Designing a nanobody against a glycerophosphodiester phosphodiesterase

The starting design is a 126-residue nanobody set against a largely helical, acid-rich patch of a glycerophosphodiester phosphodiesterase from Gammaproteobacteria.

Target: MKTYLKYDGLEVLAHRGGAEEAAENTLESFEYSISLGCKFIETDVQVSSDGIPYIFHDDDLKRICGISKKFDSLSSQDIDKISIFDGHKIPRLNDVLEVFPDTKFQIDFKTDEVVQPALDVISRSKASERVCIASFNSKRLQGVRESHPNLCISMGPNEVYKTLAASFNLYKKNISGDCLQIPMSYYGIRVVTQRFVNFLKSKGLKVMVWTINDVKTFKFLIDLNVDGIITDKPKLLFETLKKSKDTF

Starting nanobody: QVQLQESGGGLVAAGGSLRLSCAASGNISGIFFMGWYRQAPGKERELVASILRRGNTKYADSVKGRFTISRDNAKNTVYLAMASLKPEDTAVYYCAAADLNGITSFLRGNGANAYWGQGTQVTVSS

The two are predicted to dock like this:
């Protein structure tokens, strides 16, 4: 089992640093979530035109910055001048890994172009044992698995589908990926069930569920004994976990 | 405009202990990062320890387990407790601070939006 996954119980993963409780994908939101007790931050990387990886979700700068340009059309010099959320900066990946050296990061690689620059930063920062790589692109993840077999790399959509089929004895080949990071449902079909969670545990696979922001679903997932909940509301989830312990 | 005042330096025998203090004053509401750097004669200034607004810490490998940084936000003061001191710890120790805008410049070494104290001498005799 990869070092990133060596923990017991359910962990709280702050989605973009807890985006409903602090400014999305900022140093402040990461510190906020860590101060609540989060050991894990979920975040996203994009790359500048000059090859510098930044903590940023969208392909363009419109929603966060009001700028109608693609993220990868701007140089690092230009990006560093941008102010977001009334006085915050778009962090460089290197800065985040240095500022928070004991925090584990689930990092979504948003493009093919960010892959090698981000991997280089992770290596130089000596962060390889505390990151997990995610992407919606299964081919991208397979390339990373081949070049970096010791890195924690979650399943892409194809691997998740194969794992679900395997849980019904409908797929028998080996499936790549160190863990699952999945929604409650795909296309209206519930995939996070007690049966599936039990199957994953029988295979030694950890599962984190995203993006969950309501107490009812928090309680459901706690009762299923999932390995992590990815949430925009880490404070609310910690409060829910505290009450769950009190009822026993 | 942030002013940083260090105190607590001095001469100590190897194996001994010291506690450095750094009091921040001025427009301090925006300070995100506080830390201690040191510079020995003929060497580059290096990070010793840092602490964020909410208490997250970082240490240089050479001081892990011997030094502890702490922060009292009510007093706007950062402390460096130094134990098991070695002659190699002899240096001028500088307090540094940065806001959210300054911390990225500071981490990259240019220091343009960071504040520095005047330094305090720590000498560890063998």
């Amino acid at each position: 089992m990869k070092t990133y996954l060596k923990y017991d119980g359910l962990e709280v993963l702050a989605h973009r640093g807890g985006a409903e409780e602090a400014a999305e994908n900022t140093l402040e939101s990461f510190e906020y979530s860590i101060s609540l007790g989060c050991k894990f931050i979920e975040t996203d990387v994009q790359v500048s035109s000059d090859g510098i990886p930044y903590i940023f979700h969208d392909d363009d700068l419109k929603r966060i910055c009001g700028i109608s340009k693609k993220f990868d059309s701007l140089s690092s010099q230009d990006i560093d001048k941008i102010s977001i959320f009334d006085g915050h900066k778009i962090p460089r990946l290197n800065d985040v890994l240095e500022v928070f050296p004991d925090t584990k990061f689930q990092i979504d690689f948003k493009t093919d172009e960010v892959v090698q620059p981000a991997l280089d930063v992770i290596s130089r920062s000596k962060a390889s044992e505390r990151v997990c790589i995610a992407s919606f692109n299964s081919k991208r993840l397979q390339g990373v698995r081949e070049s970096h077999p010791n890195l924690c790399i979650s399943m892409g959509p194809n691997e998740v589908y194969k794992t679900l089929a395997a849980s019904f004895n409908l797929y028998k080949k080996n499936i790549s990926g160190d863990c699952l990071q999945i929604p409650m449902s795909y296309y209206g079909i519930r995939v996070v069930t007690q049966r599936f969670v039990n199957f994953l545990k029988s295979k030694g696979l950890k599962v984190m569920v995203w993006t969950i922001n309501d107490v009812k679903t928090f309680k459901f997932l706690i009762d299923l004994n999932v390995d992590g909940i990815i949430t925009d509301k880490p404070k609310l989830l910690f409060e829910t976990l505290k009450k769950s312990k009190d009822t026993f | 405009q942030v002013q940083l005042q260090e105190s607590g330096g001095g001469l100590v025998a190897a194996g001994g202990s010291l506690r450095l203090s750094c009091a921040a004053s001025g427009n301090i509401s925006g300070i995100f990062f506080m830390g201690w750097y040191r510079q020995a004669p003929g060497k580059e200034r290096e990070l010793v320890a840092s602490i964020l607004r909410r208490g997250n810490t970082k240490y240089a490998d050479s001081v892990k387990g011997r030094f502890t940084i702490s922060r009292d936000n009510a007093k706007n003061t950062v402390y460096l407790a130094m134990a098991s001191l070695k002659p190699e710890d002899t240096a001028v120790y500088y307090c540094a601070a940065a806001d959210l805008n300054g911390i990225t410049s500071f981490l990259r070494g240019n220091g343009a939006n960071a504040y520095w104290g005047q330094g305090t001498q720590v000498t560890v005799s063998s």

Numbering runs sequentially along each chain, without an antibody scheme. The nanobody's CDR1 and CDR2 gather around target E31, while CDR3 reaches target H88, K89 and D95. All structures and binding changes here come from a computational model, and none is measured. Each variant edits the nanobody and is compared with the template, the best design so far.

1. Q: F32 in CDR1 rests against target L27 and E31. What does F32->G do?

A: Predicted binding is reduced. Glycine keeps no steady contact, and the binder's L52 loses target V99. Removing the ring probably takes away packing that supports the neighbouring loop.

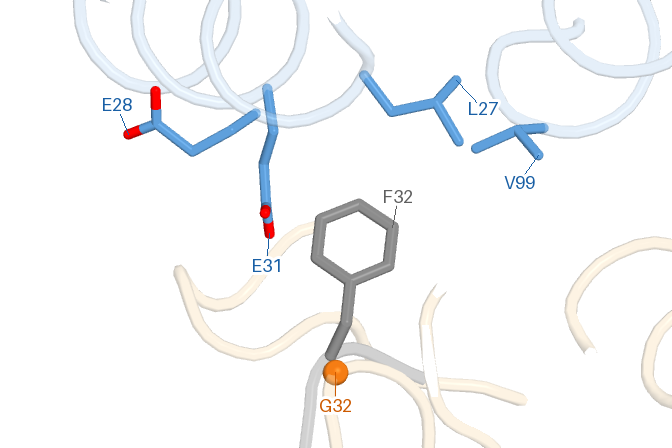
F32->G near target L27, E28, E31 and V99, with the old side chain gray, the new one orange and target residues blue. These views use one predicted model apiece and draw its polar contacts as dashes; the description keeps to bonds found in a majority of the models.

2. Q: What about F32->L, a smaller hydrophobe against target L27 and E31, together with I103->R in CDR3, where isoleucine grazes target L27 and V99?

A: Predicted affinity falls sharply, and the model cannot place the binder reliably. Burying a charge beside hydrophobic residues could be costly, but so could losing the ring.

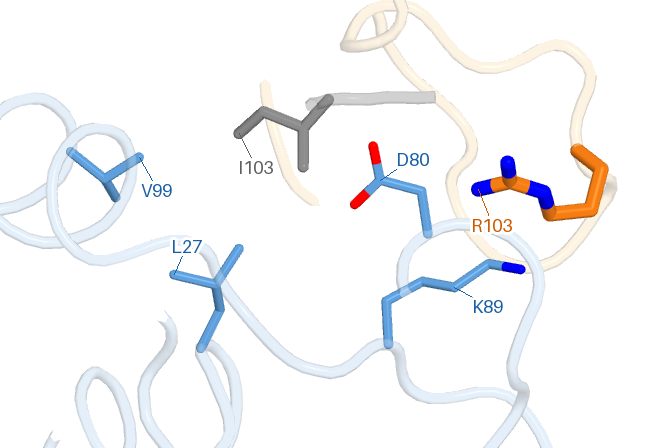
I103->R, laid onto the template's pose, with target L27, D80, K89 and V99.

3. Q: In CDR2, L52 contacts target E31, V99 and F100. R54 forms a salt bridge with target E28, lies against E31, Y32 and S35, and hydrogen-bonds to E31 through its backbone. How do L52->V and R54->E fare?

A: The pair is expected to reduce affinity greatly, and no dependable pose emerges. Glutamate may be repelled by the target's acids, and valine may fall short of the hydrophobic patch.

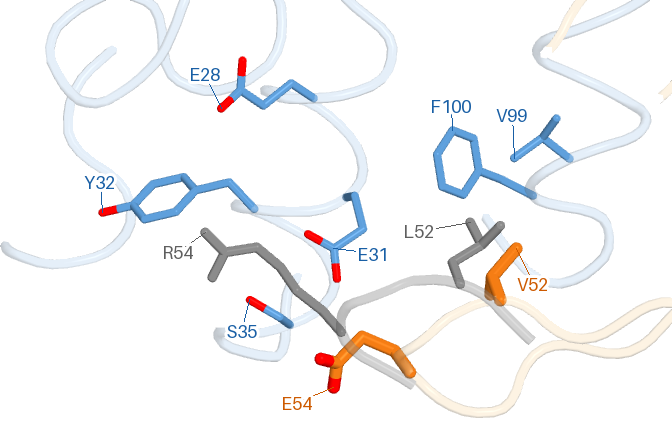
L52->V and R54->E with target E28, E31, Y32, S35, V99 and F100.

4. Q: N56 in CDR2 only brushes target E31, I34 and F100. What follows from N56->V?

A: Predicted binding is improved, and this variant becomes the template. Valine packs against those same residues, the binder's G55 backbone hydrogen-bonds to target E31, and its L107 reaches target E98. A nonpolar side chain probably suits target I34 and F100 better than an amide does.

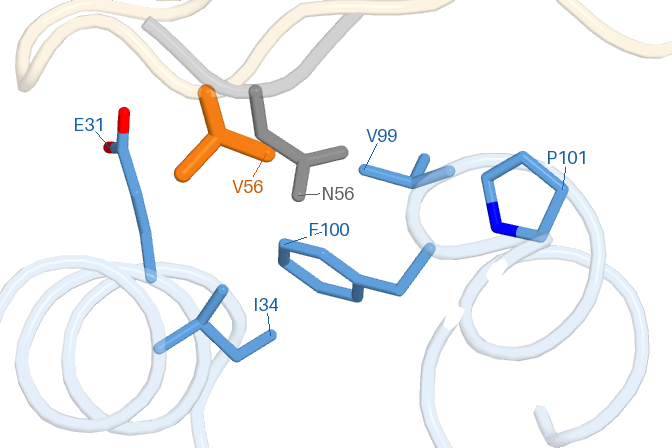
N56->V with target E31, I34, V99, F100 and P101.

5. Q: R53 in CDR2 hydrogen-bonds to target E31 through its backbone. Does R53->K matter?

A: Predicted binding is essentially unchanged, so the template stays. Lysine keeps the bond and the charge, which likely explains the tolerance. The binder's V56 gains a backbone bond to target E31, while its L107 loses target E98.

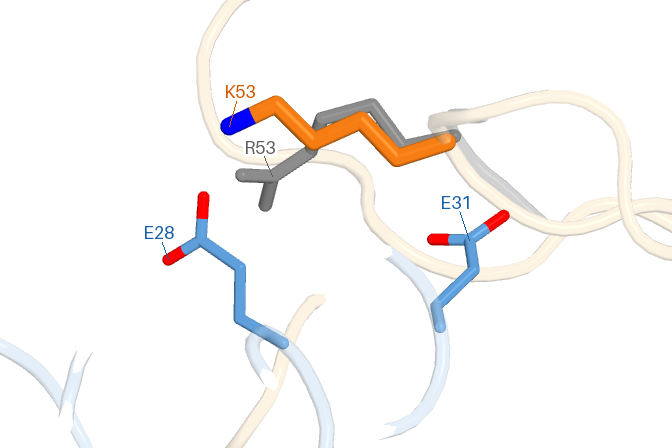
R53->K with target E28 and E31.

6. Q: R54 now lies against target E31 and Y32, keeping its backbone bond, and T104 in CDR3 touches target D95. What comes of R54->N with T104->Y?

A: Predicted affinity falls. The binder shifts, with Y104 spreading across target L27, K89, P91 and D95 while N54 hardly touches the target. The binder's L52 loses target E31 and F100, and R53 loses its backbone bond. The new CDR3 packing apparently cannot repay the weakened CDR2 grip.

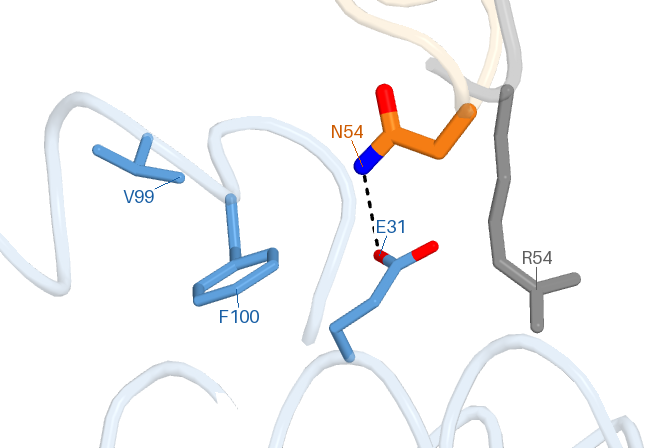
R54->N with target E31, V99 and F100, the old binder laid onto the new pose.

7. Q: In CDR3, T104 touches target D95, and L107 touches target D95 and E98. What happens with T104->S and L107->Y?

A: Predicted affinity rises substantially, and both edits enter the template. Y107 lies on target E98 and V99, while S104 has no lasting contact. Elsewhere in the binder, I103 meets target D95, N101 hydrogen-bonds to target K89, and the V56 backbone bonds to target E31. The binder's R108 also leaves the like-charged target R92. A broad ring and relieved repulsion may both help, but neither edit is tested alone.

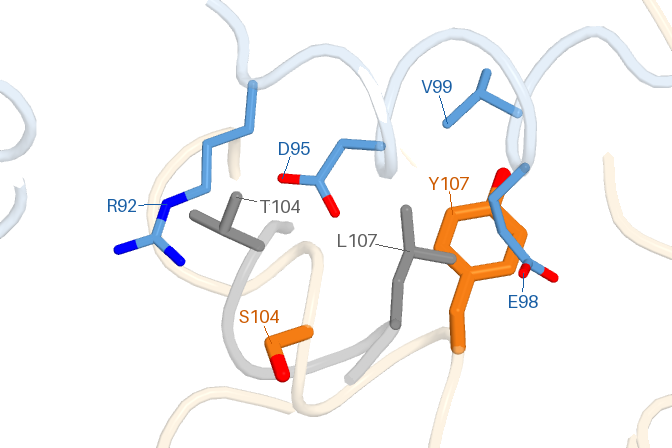
T104->S and L107->Y with target R92, D95, E98 and V99.

8. Q: L52 sits on target E31, V99 and F100, and L100 in CDR3 sits on target K89. What is the effect of L52->W and L100->Y?

A: Predicted binding is greatly reduced. Both rings add contact with target L27, but the pose moves. The binder's K58 loses a salt bridge with target E98, and V56 loses its backbone bond. The extra bulk may push the binder out of register.

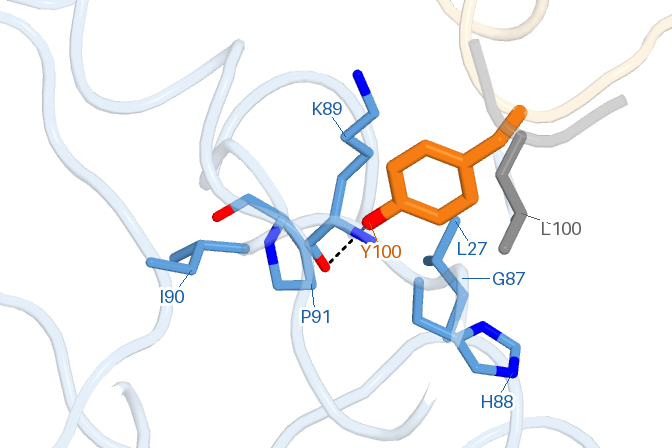
L100->Y with target L27, G87, H88, K89, I90 and P91.

9. Q: V56 contacts target E31, I34, S35 and F100 and bonds to E31 through its backbone. What if V56->I accompanies L100->Y, again replacing the leucine on target K89?

A: These edits are expected to reduce affinity steeply. I56 loses target S35 and the backbone bond, and G55 loses its bond too. Y100 trades target K89 for L27 and H88. Tyrosine here is common to this variant and the previous one, making it suspect, though isoleucine may also crowd CDR2.

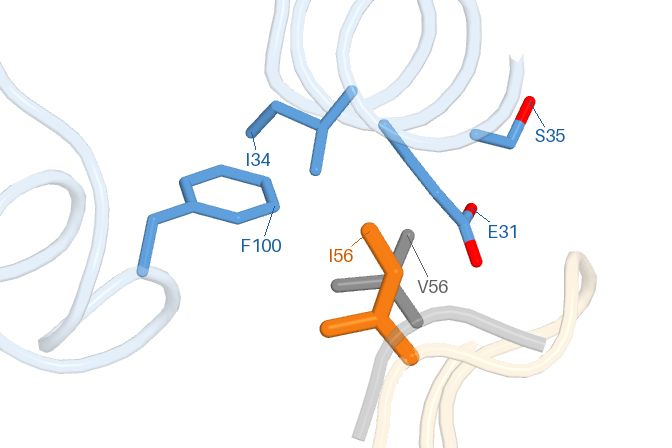
V56->I with target E31, I34, S35 and F100.

10. Q: With R54 on target E31 and Y32, and Y107 on target E98 and V99, how do R54->H and Y107->F compare?

A: There is a large fall in predicted affinity. H54 keeps the backbone bond but loses target Y32. F107 retains tyrosine's contacts, yet the binder's K58 loses its salt bridge, and L52 and I103 leave target V99. Either arginine's reach and charge or tyrosine's hydroxyl could be what is missed.

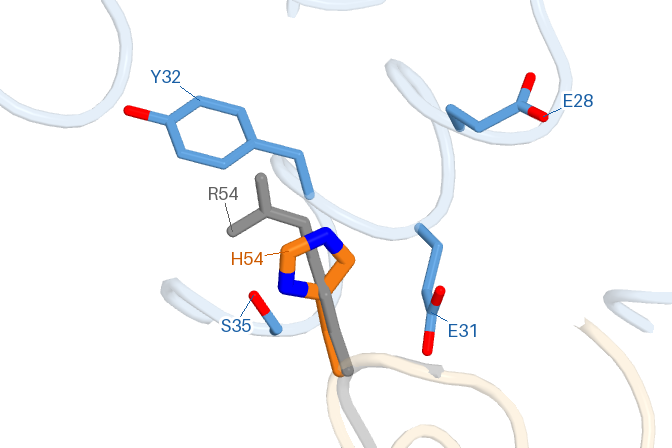
R54->H with target E28, E31, Y32 and S35.

11. Q: G55 and V56 both offer backbone bonds to target E31, and V56 also packs beside target I34 and F100. Where do G55->H and V56->N lead?

A: Predicted binding is much reduced. Both positions lose their bonds, H55 merely skims target E31, and N56 touches only that residue. Losing the nonpolar packing fits variant 4, and histidine may also distort a turn that glycine allows.

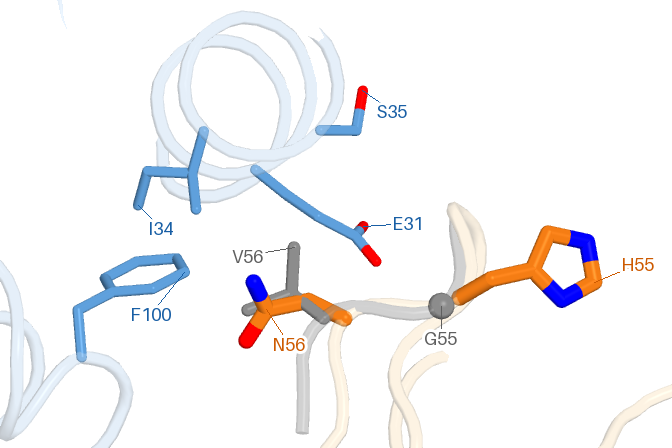
G55->H and V56->N with target E31, I34, S35 and F100.

12. Q: L52 covers target E31, V99 and F100, while I103 contacts target D95 and V99. What do L52->S and I103->V bring?

A: Predicted affinity falls a long way. S52 hydrogen-bonds to target E31 but gives up V99 and F100, and V103 touches target L27 instead of its former partners. The binder's G55 and V56 lose their backbone bonds. A new polar contact seems a poor exchange for hydrophobic cover.

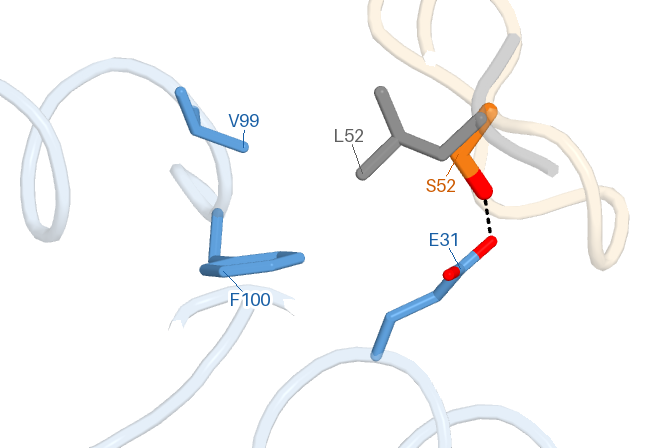
L52->S with target E31, V99 and F100.

13. Q: F32 now rests on target E28. What does F32->R do next to this acid?

A: The edit is expected to reduce affinity markedly. R32 and the binder's R54 both form salt bridges with target E28, but G55 and V56 lose their backbone bonds to target E31. As in variant 1, the ring may help hold CDR2 in place, something charge pairing does not replace.

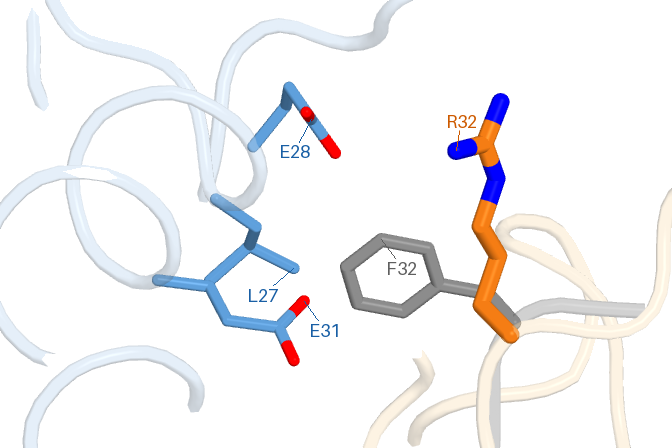
F32->R with target L27, E28 and E31.

14. Q: R54 bonds to target E31 through its backbone and packs on E31 and Y32, while Y107 covers target E98 and V99. What results from R54->P and Y107->G?

A: Predicted binding is severely reduced, with no trustworthy placement of the binder. Proline lacks a backbone NH to donate and glycine offers no side chain, so both loops plausibly lose support.

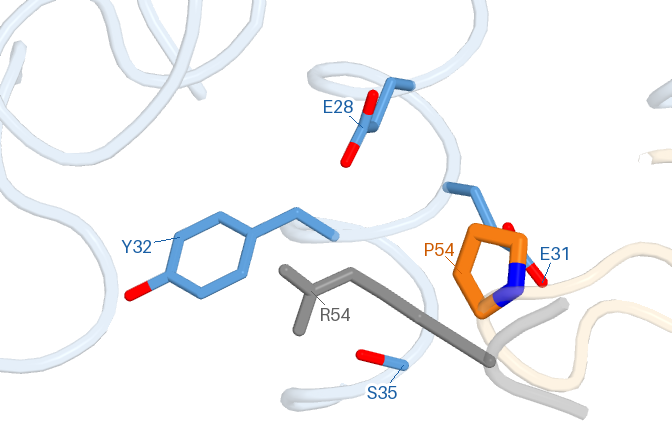
R54->P, laid onto the template's pose, with target E28, E31, Y32 and S35.

The best design is variant 7, carrying N56->V, T104->S and L107->Y. Its predicted binding is greatly improved over the start, and its interface is modelled with confidence.

Final nanobody: QVQLQESGGGLVAAGGSLRLSCAASGNISGIFFMGWYRQAPGKERELVASILRRGVTKYADSVKGRFTISRDNAKNTVYLAMASLKPEDTAVYYCAAADLNGISSFYRGNGANAYWGQGTQVTVSS

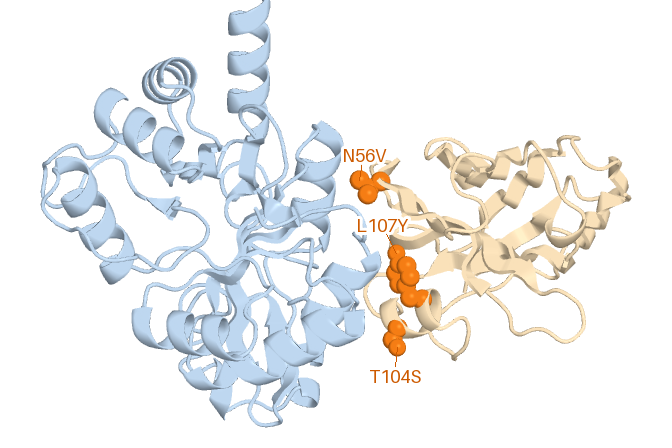
The whole final complex, target pale blue and binder pale orange, with side chains that differ from the start as orange spheres.

What does this target want? The predictions favor a CDR2 whose backbone, from 53 to 56, hydrogen-bonds to target E31. Around it they favor arginine or lysine at 53, arginine at 54, glycine at 55, a compact hydrophobe such as valine at 56 against target I34 and F100, and leucine at 52 over target V99 and F100. The binder's K58 pairs with target E98, and phenylalanine is preferred at 32.

In CDR3, the predictions favor tyrosine at 107 on target E98 and V99, together with serine at 104, isoleucine at 103, and L100 and N101 beside target K89. They disfavor removing the ring at 32, replacing R54, resizing L52 and putting tyrosine at 100, although all but the first rest on paired edits. Above all, they discourage buying extra contacts or salt bridges at the cost of the backbone bonds to target E31.